The binder in this study, a nanobody, covers a surface made of one helix and the loops beside it. That surface belongs to a helix-turn-helix domain-containing protein from Deinococcus. All structures and binding outcomes here come from computation, not measurement.

Target sequence: MKTFRPAPEDAPVMLRPSQIVKRYSLPRDRVYRAISSGELPAYDAGSPARPAFLIREAHVEAWLESLRVAPTAPRGNK

Starting nanobody: EVQLQESGGGLVQAGGSLRLSCAASGSIGSIYTMGWYRQAPGKQREVVAVILSNGAATYVDSVKGRFTISRDNAKNTVYLQMNSLKPEDTAVYYCNVFRSIGGVYEEWGKGTLVTVSS

Co-folded model of the target and the binder:
Amino acid sequence: MKTFRPAPEDAPVMLRPSQIVKRYSLPRDRVYRAISSGELPAYDAGSPARPAFLIREAHVEAWLESLRVAPTAPRGNK
Amino acid sequence: EVQLQESGGGLVQAGGSLRLSCAASGSIGSIYTMGWYRQAPGKQREVVAVILSNGAATYVDSVKGRFTISRDNAKNTVYLQMNSLKPEDTAVYYCNVFRSIGGVYEEWGKGTLVTVSS
Repeated sequence: MKTFRPAPEDAPVMLRPSQIVKRYSLPRDRVYRAISSGELPAYDAGSPARPAFLIREAHVEAWLESLRVAPTAPRGNK
Repeated sequence: EVQLQESGGGLVQAGGSLRLSCAASGSIGSIYTMGWYRQAPGKQREVVAVILSNGAATYVDSVKGRFTISRDNAKNTVYLQMNSLKPEDTAVYYCNVFRSIGGVYEEWGKGTLVTVSS
């Protein structure tokens, strides 16, 4: 919940998944997998039946950093 | 409901350092993003740094090389190490959490004032 009391947030550049795919030459399913897993934080400006994802630019940049250093995910960790 | 408690703000001389902390209490889940934003007098709030649950982070250009964001997932706590502070870093710093999985949830801290004197 965000109230007026903090000053209004700048209108940051919001990206749609298709813009992320095109701009960074990423596989579409990789972008949507990141959204569904929560690794790429997204707002949904649509409805439950027809999502319309919008992604804050800072979240895209942070997520892209994770791709640069993406670990070999440990499987079966204790 | 998640509550955010910032600490570590204060008055510091230019060139000095401060370390901000923000602990999230309550239930938010295991996959969420934390971040620091700031608002200087007469300006709009801007992102300073964000960190994903996997530790990947990004920074606004004006603080790169001087600020480091980190998190302790076991404590649901985010930190901002601020080195080589400049008067233009003077602002109220706000902690933020954002979760999209399982429904969008976002919460803001009340803010902590950082004043950098020359």

Residues are numbered sequentially along each chain, not by an antibody scheme. Mutations are always in the nanobody, and each variant is built on and compared with the template, the best design so far.

## Variant 1

What does A56V do in CDR2? It makes a poorer predicted binder. Valine lies against the target's helix at Glu65 and Ser66, just as alanine does. It adds branched bulk without finding a new partner, which may be awkward on this polar surface. Ala56 stays.

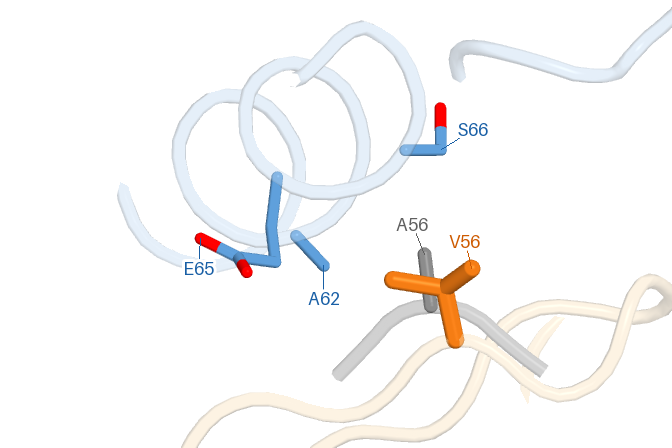
A56V beside the target's Ala62, Glu65 and Ser66, with the old side chain gray, the new one orange and target residues blue. Each close-up shows one of several predicted models, with close polar atoms joined by dashes; only those that persist from model to model count as bonds in the text.

## Variant 2

How does T33F fare in CDR1? The variant is a far poorer predicted binder and is dropped. Thr33 rests on the target's Pro41, whereas with phenylalanine the nanobody cannot be placed reliably. The ring probably needs more room than this site offers.

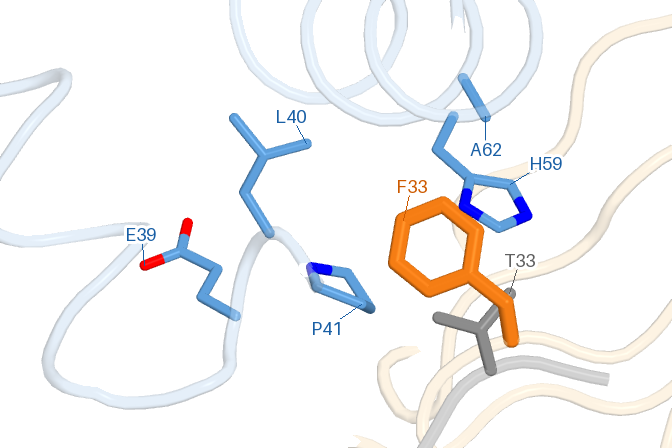
T33F among the target's Glu39, Leu40, Pro41, His59 and Ala62.

## Variant 3

And T33S, at the same position? This gives a better predicted binder, which becomes the template. Serine keeps the hydroxyl but lacks threonine's methyl group, and it trades contact with the target's Pro41 for packing and a hydrogen bond with His59.

The pose shifts too. The nanobody's Tyr32 takes over at Pro41, and its framework residues Tyr37 and Gln39 reach the target's Pro12 and Asp10. Losses include Tyr37's hydrogen bond to the target's Arg56. The smaller side chain seems to allow a more favorable seating overall.

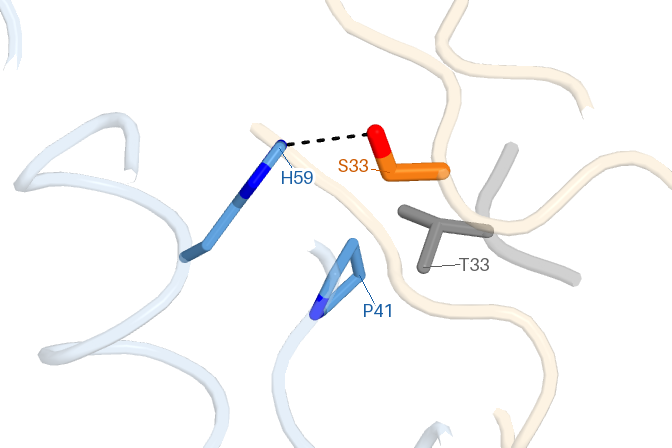
T33S with the target's Pro41 and His59.

## Variant 4

What follows from F98I in CDR3? A much poorer predicted binder results, so Phe98 is kept. Its ring lies against the target's Met14, Arg56 and His59, while isoleucine yields no dependable pose. Both are hydrophobic, so the ring's reach and flat face are likely what matter.

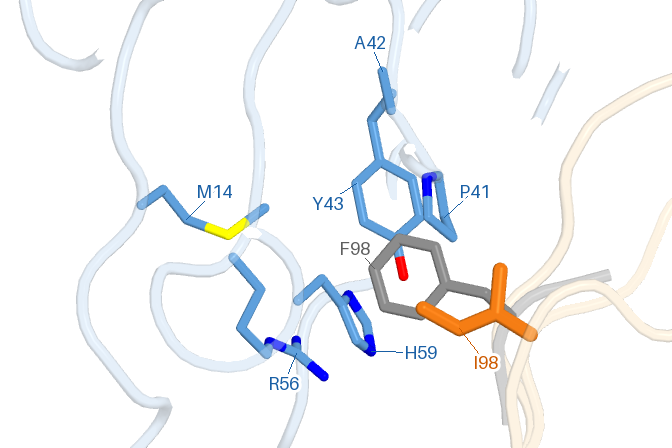
F98I near the target's Met14, Pro41, Ala42, Tyr43, Arg56 and His59.

## Variant 5

What is the effect of Y32A in CDR1? It is neither a better nor a poorer predicted binder, and the template stands. Alanine still touches the target's Pro41, suggesting that the tyrosine ring is dispensable. Other changes may offset each other: the nanobody's Phe98, for example, gains the target's Ala42 and Tyr43 but loses Arg56.

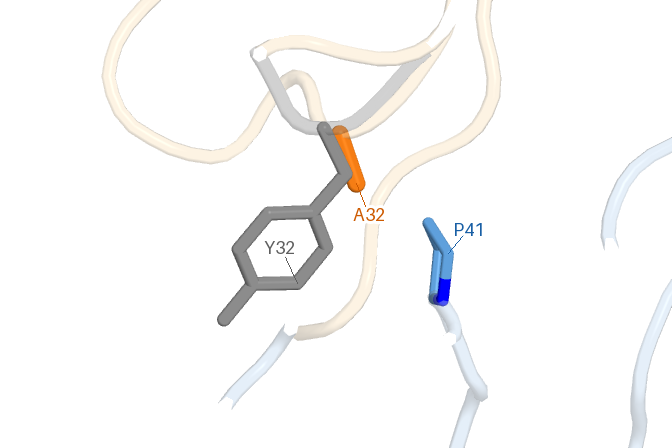
Y32A next to the target's Pro41.

## Variant 6

Where does A56I+V104F+Y105R, spanning CDR2 and CDR3, lead? It leads to a poorer predicted binder and is set aside. Ile56 adds the target's Glu65 to alanine's contact with Ser66. Phe104 meets Pro41 instead of Ala42 and Tyr43, and Arg105 only grazes Tyr43, where tyrosine had no lasting partner.

The pose moves, and the nanobody's Leu52 loses the target's Pro41 and Trp63, while Ser33 loses its packing against His59. That may explain the decline, though no single mutation can be blamed.

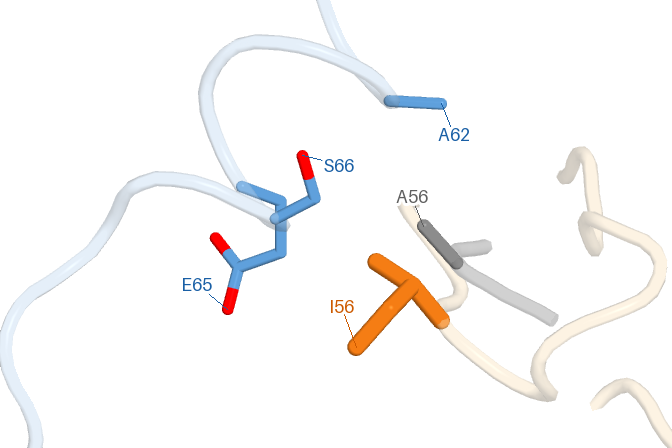
A56I beside the target's Ala62, Glu65 and Ser66.

## Variant 7

How does A57I in CDR2 compare? It is a better predicted binder and takes over as the template. Both alanine and isoleucine only brush the target's Ala62 and Glu65, so their own contacts do not explain the gain. The neighboring Ala56 switches from the target's Ser66 to Ala62, hinting at a small adjustment of the loop.

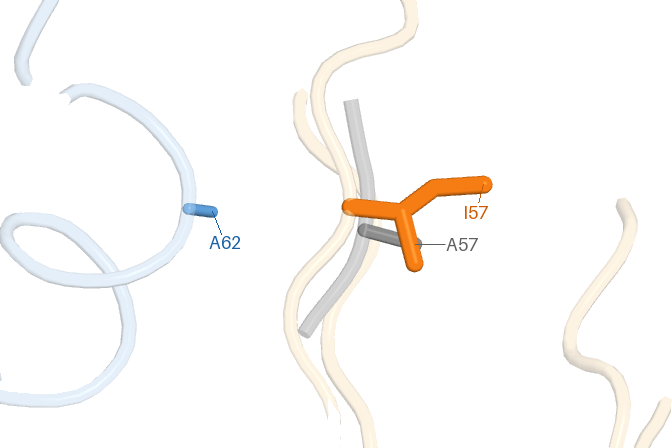
A57I near the target's Ala62.

## Variant 8

What comes of Y105L in CDR3? The variant is about as good a predicted binder as the template, and is not adopted. Leucine settles against the target's Thr3, which tyrosine hardly reaches. This contact near the end of the chain appears to count for little.

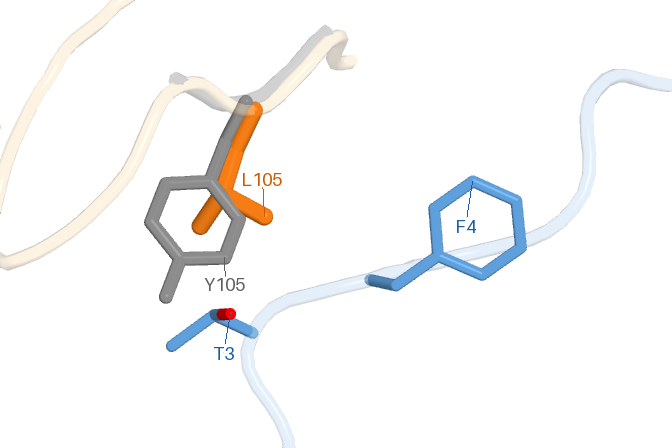
Y105L with the target's Thr3 and Phe4.

## Variant 9

What happens with L52D in CDR2? The nanobody becomes a far poorer predicted binder, so Leu52 remains. Leucine nestles among the target's Pro41, His59, Ala62 and Trp63, and aspartate leaves the pose unresolved. Burying a negative charge in this largely nonpolar patch would be costly, especially near the target's Glu39.

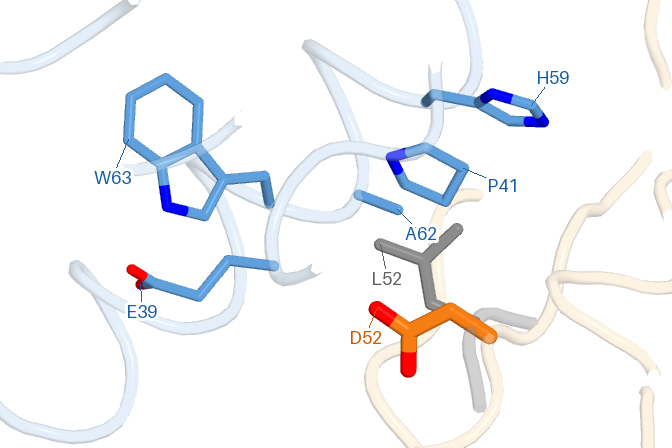
L52D overlaid on the template's pose, with the target's Glu39, Pro41, His59, Ala62 and Trp63.

## Variant 10

How does V50F, also in CDR2, turn out? It is a markedly poorer predicted binder and is discarded. Phenylalanine keeps valine's contact with the target's Ala58 and adds His59. However, the nanobody's Thr58 loses Ala58, and its Glu107 loses a salt bridge to the target's Arg5. The larger ring plausibly disturbs the fit around it.

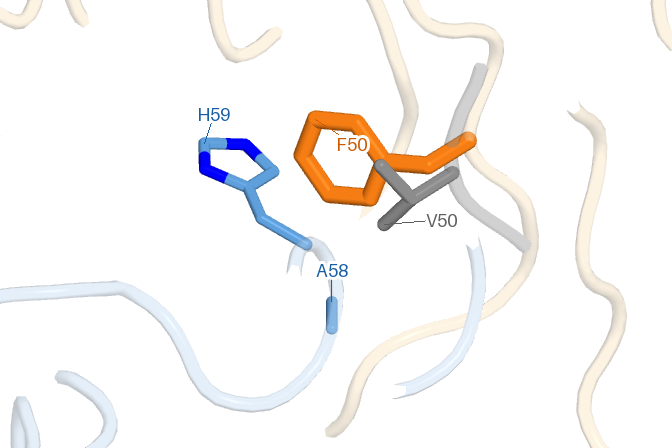
V50F against the target's Ala58 and His59.

## Variant 11

What does Y32G+L52P+E106L, with a mutation in each CDR, produce? It produces a far poorer predicted binder, and the template is unchanged. No reliable pose emerges to replace Tyr32 on the target's Pro41, Leu52 in its nonpolar patch and Glu106's salt bridge to the target's Arg56. Glycine loosens a backbone, proline constrains it and leucine removes the charge, so any of them could contribute.

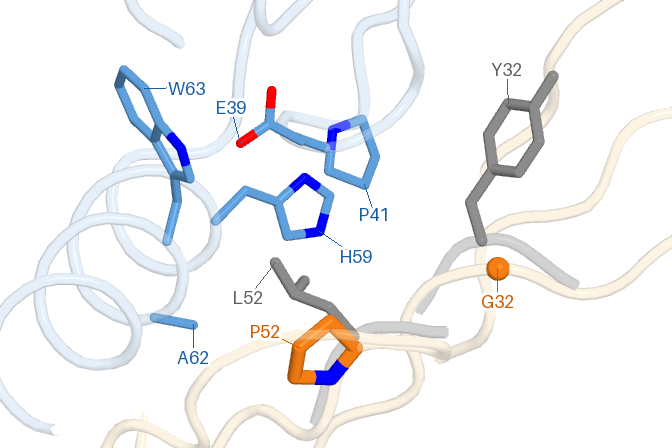
L52P and Y32G overlaid on the template's pose, with the target's Glu39, Pro41, His59, Ala62 and Trp63.

## Variant 12

What about A56F+T58S+E106W, in CDR2 and CDR3? This combination is a much poorer predicted binder and goes no further. In the template, Ala56 touches the target's Ala62, Thr58 lies along its Ala58, Glu61 and Ala62, and Glu106 pairs with its Arg56. The variant's placement is uncertain. Crowding by the new rings and loss of the charge pair are both possible causes.

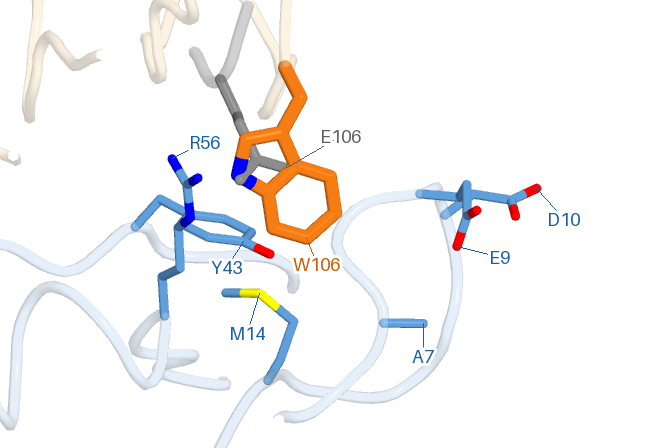
E106W near the target's Ala7, Glu9, Asp10, Met14, Tyr43 and Arg56.

## Variant 13

How does S33Y+T58I+Y105K, across the CDRs, perform? It is a far poorer predicted binder and is rejected. The template has Ser33 hydrogen-bonded to the target's His59, Thr58 on the helix and Tyr105 skimming Thr3, but the variant finds no convincing pose. Tyr33 is a reasonable suspect, given the earlier result with phenylalanine there, although it is not tested alone.

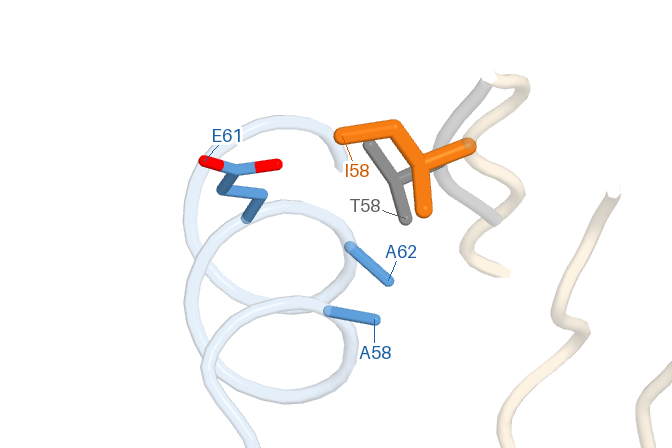
T58I beside the target's Ala58, Glu61 and Ala62.

## Variant 14

What does T58Y do by itself in CDR2? It makes a roughly equal predicted binder, and Thr58 is retained. Tyrosine covers the same target residues, Ala58, Glu61 and Ala62. This position seems to have room for a ring but nothing more to gain from one.

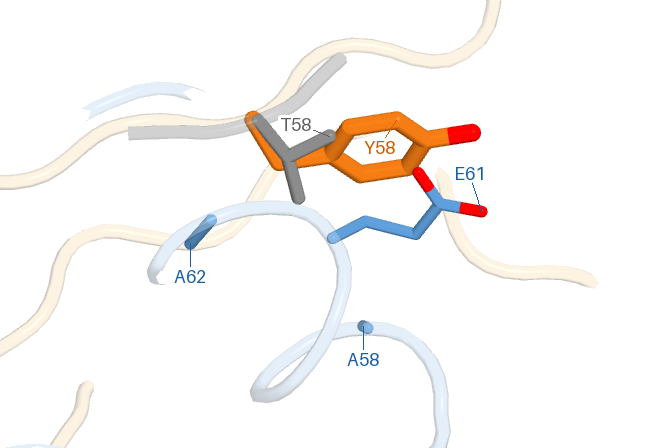
T58Y along the target's Ala58, Glu61 and Ala62.

## Variant 15

What results from Y32M+V50K+E106F, again across the CDRs? The outcome is a much poorer predicted binder, which is not kept. Tyr32, Val50 and Glu106 meet the target's Pro41, Ala58 and Arg56 respectively, while their replacements give no trustworthy pose. Lysine brings charge to a nonpolar contact and phenylalanine cannot form a salt bridge, but their effects cannot be separated.

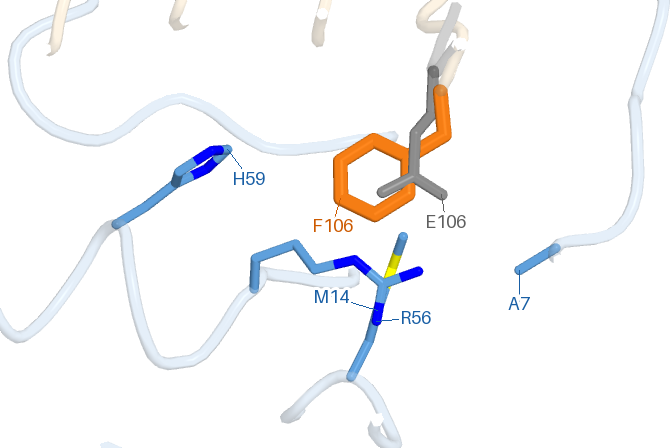
E106F overlaid on the template's pose, with the target's Ala7, Met14, Arg56 and His59.

## Variant 16

Where does Y32R+A56S+Y105E, another set spanning the CDRs, stand? It is a better predicted binder, and all three mutations enter the template. Arg32 keeps the contact with the target's Pro41, and Ser56 keeps that with Ala62. Position 105 swaps a faint touch on Thr3 for one on Tyr43, and the nanobody's Val104 gains the target's Ala42. These modest changes neither explain the gain clearly nor single out a mutation.

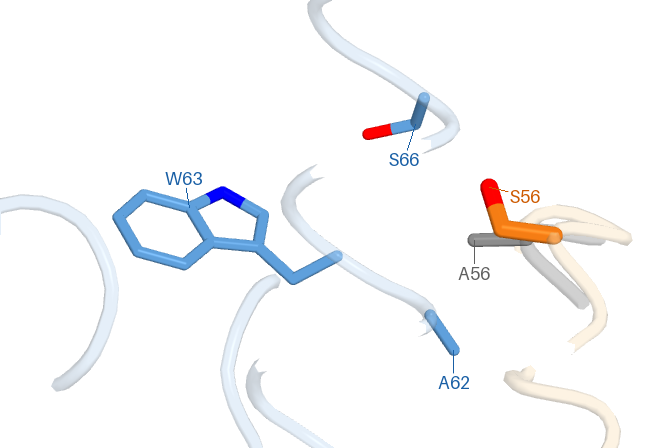
A56S near the target's Ala62, Trp63 and Ser66.

## Variant 17

How does R32Y+V104E+E105F, in CDR1 and CDR3, fare? It is a far poorer predicted binder, so the template holds. Tyr32 keeps the target's Pro41, adds His59 and Glu39, and hydrogen-bonds to the Glu39 backbone. Phe105 sits more fully on Tyr43, but Glu104 gives up valine's contact with Ala42.

The pose shifts. The nanobody's Tyr37 and Glu106 gain hydrogen bonds to the target's Arg56 and Tyr43, but Ser33 loses its packing against His59, and the framework's Gln39 and Arg45 lose theirs against Asp10 and Pro8. The new contacts apparently fail to make up for the old seating.

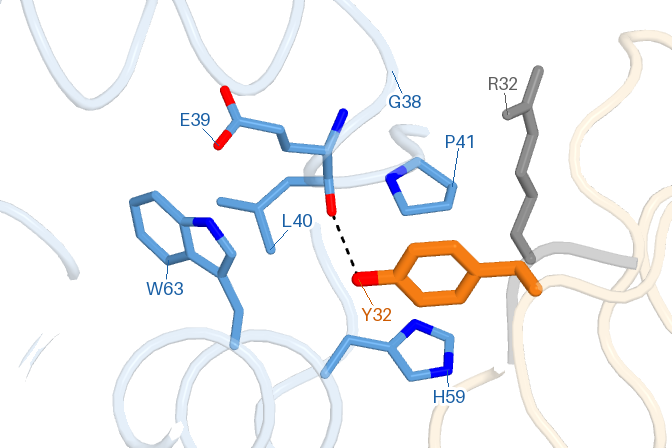
R32Y among the target's Gly38, Glu39, Leu40, Pro41, His59 and Trp63.

## Variant 18

What is the effect of E106H in CDR3? The nanobody is a much poorer predicted binder, so Glu106 stays. Glutamate forms a salt bridge with the target's Arg56, and with histidine no settled pose is found. Histidine cannot supply the negative charge, a likely cause that also fits the combinations with leucine, tryptophan or phenylalanine here.

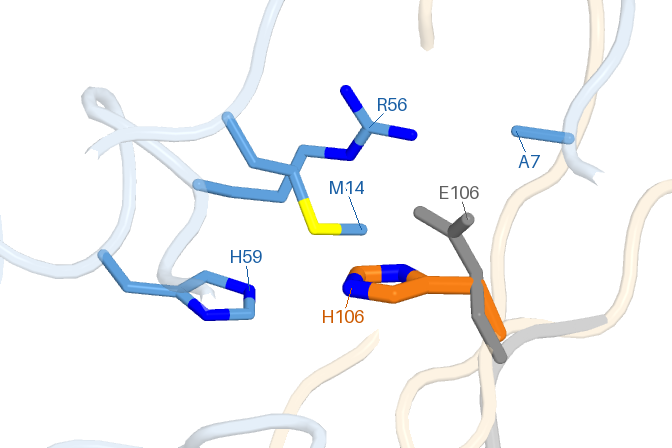
E106H overlaid on the template's pose, with the target's Ala7, Met14, Arg56 and His59.

## The resulting design

The best design overall is variant 16, which carries Y32R+T33S+A56S+A57I+Y105E relative to the start. It is a far better predicted binder than the starting nanobody, though its modelled interface is only moderately confident.

Final nanobody: EVQLQESGGGLVQAGGSLRLSCAASGSIGSIRSMGWYRQAPGKQREVVAVILSNGSITYVDSVKGRFTISRDNAKNTVYLQMNSLKPEDTAVYYCNVFRSIGGVEEEWGKGTLVTVSS

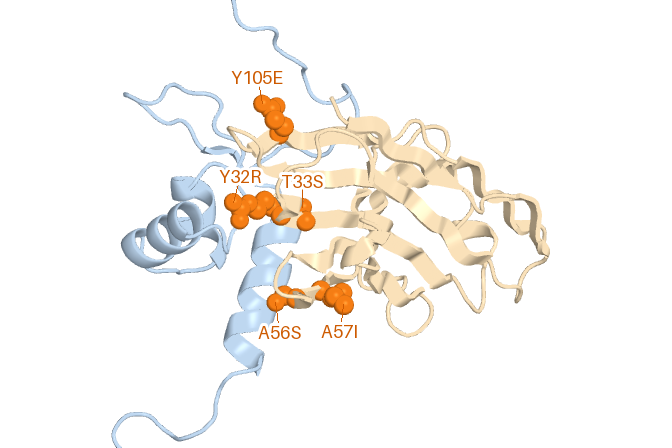
The whole final complex, with the target pale blue, the nanobody pale orange and side chains that differ from the start as orange spheres.

## What this target wants

The predictions favor a close fit around the target's Pro41 and its helix at Ala58 and His59. On the nanobody, that means a small serine at 33 to hydrogen-bond with His59, a compact valine at 50, a hydrophobic leucine at 52 and an aromatic ring at 98. They also favor glutamate at 106 to pair with the target's Arg56. Framework contacts and Glu107 extend the interface onto the target's N-terminal loop, though these residues are never mutated.

At the nanobody's edges, the predictions lean toward alanine or serine at 56 and isoleucine at 57, while positions 32, 58 and 105 accept some variety. They disfavor rings at 33 or 50, aspartate at 52, branched bulk at 56, and losing the ring at 98 or the charge at 106. An added contact is not enough if it unsettles the rest of the interface.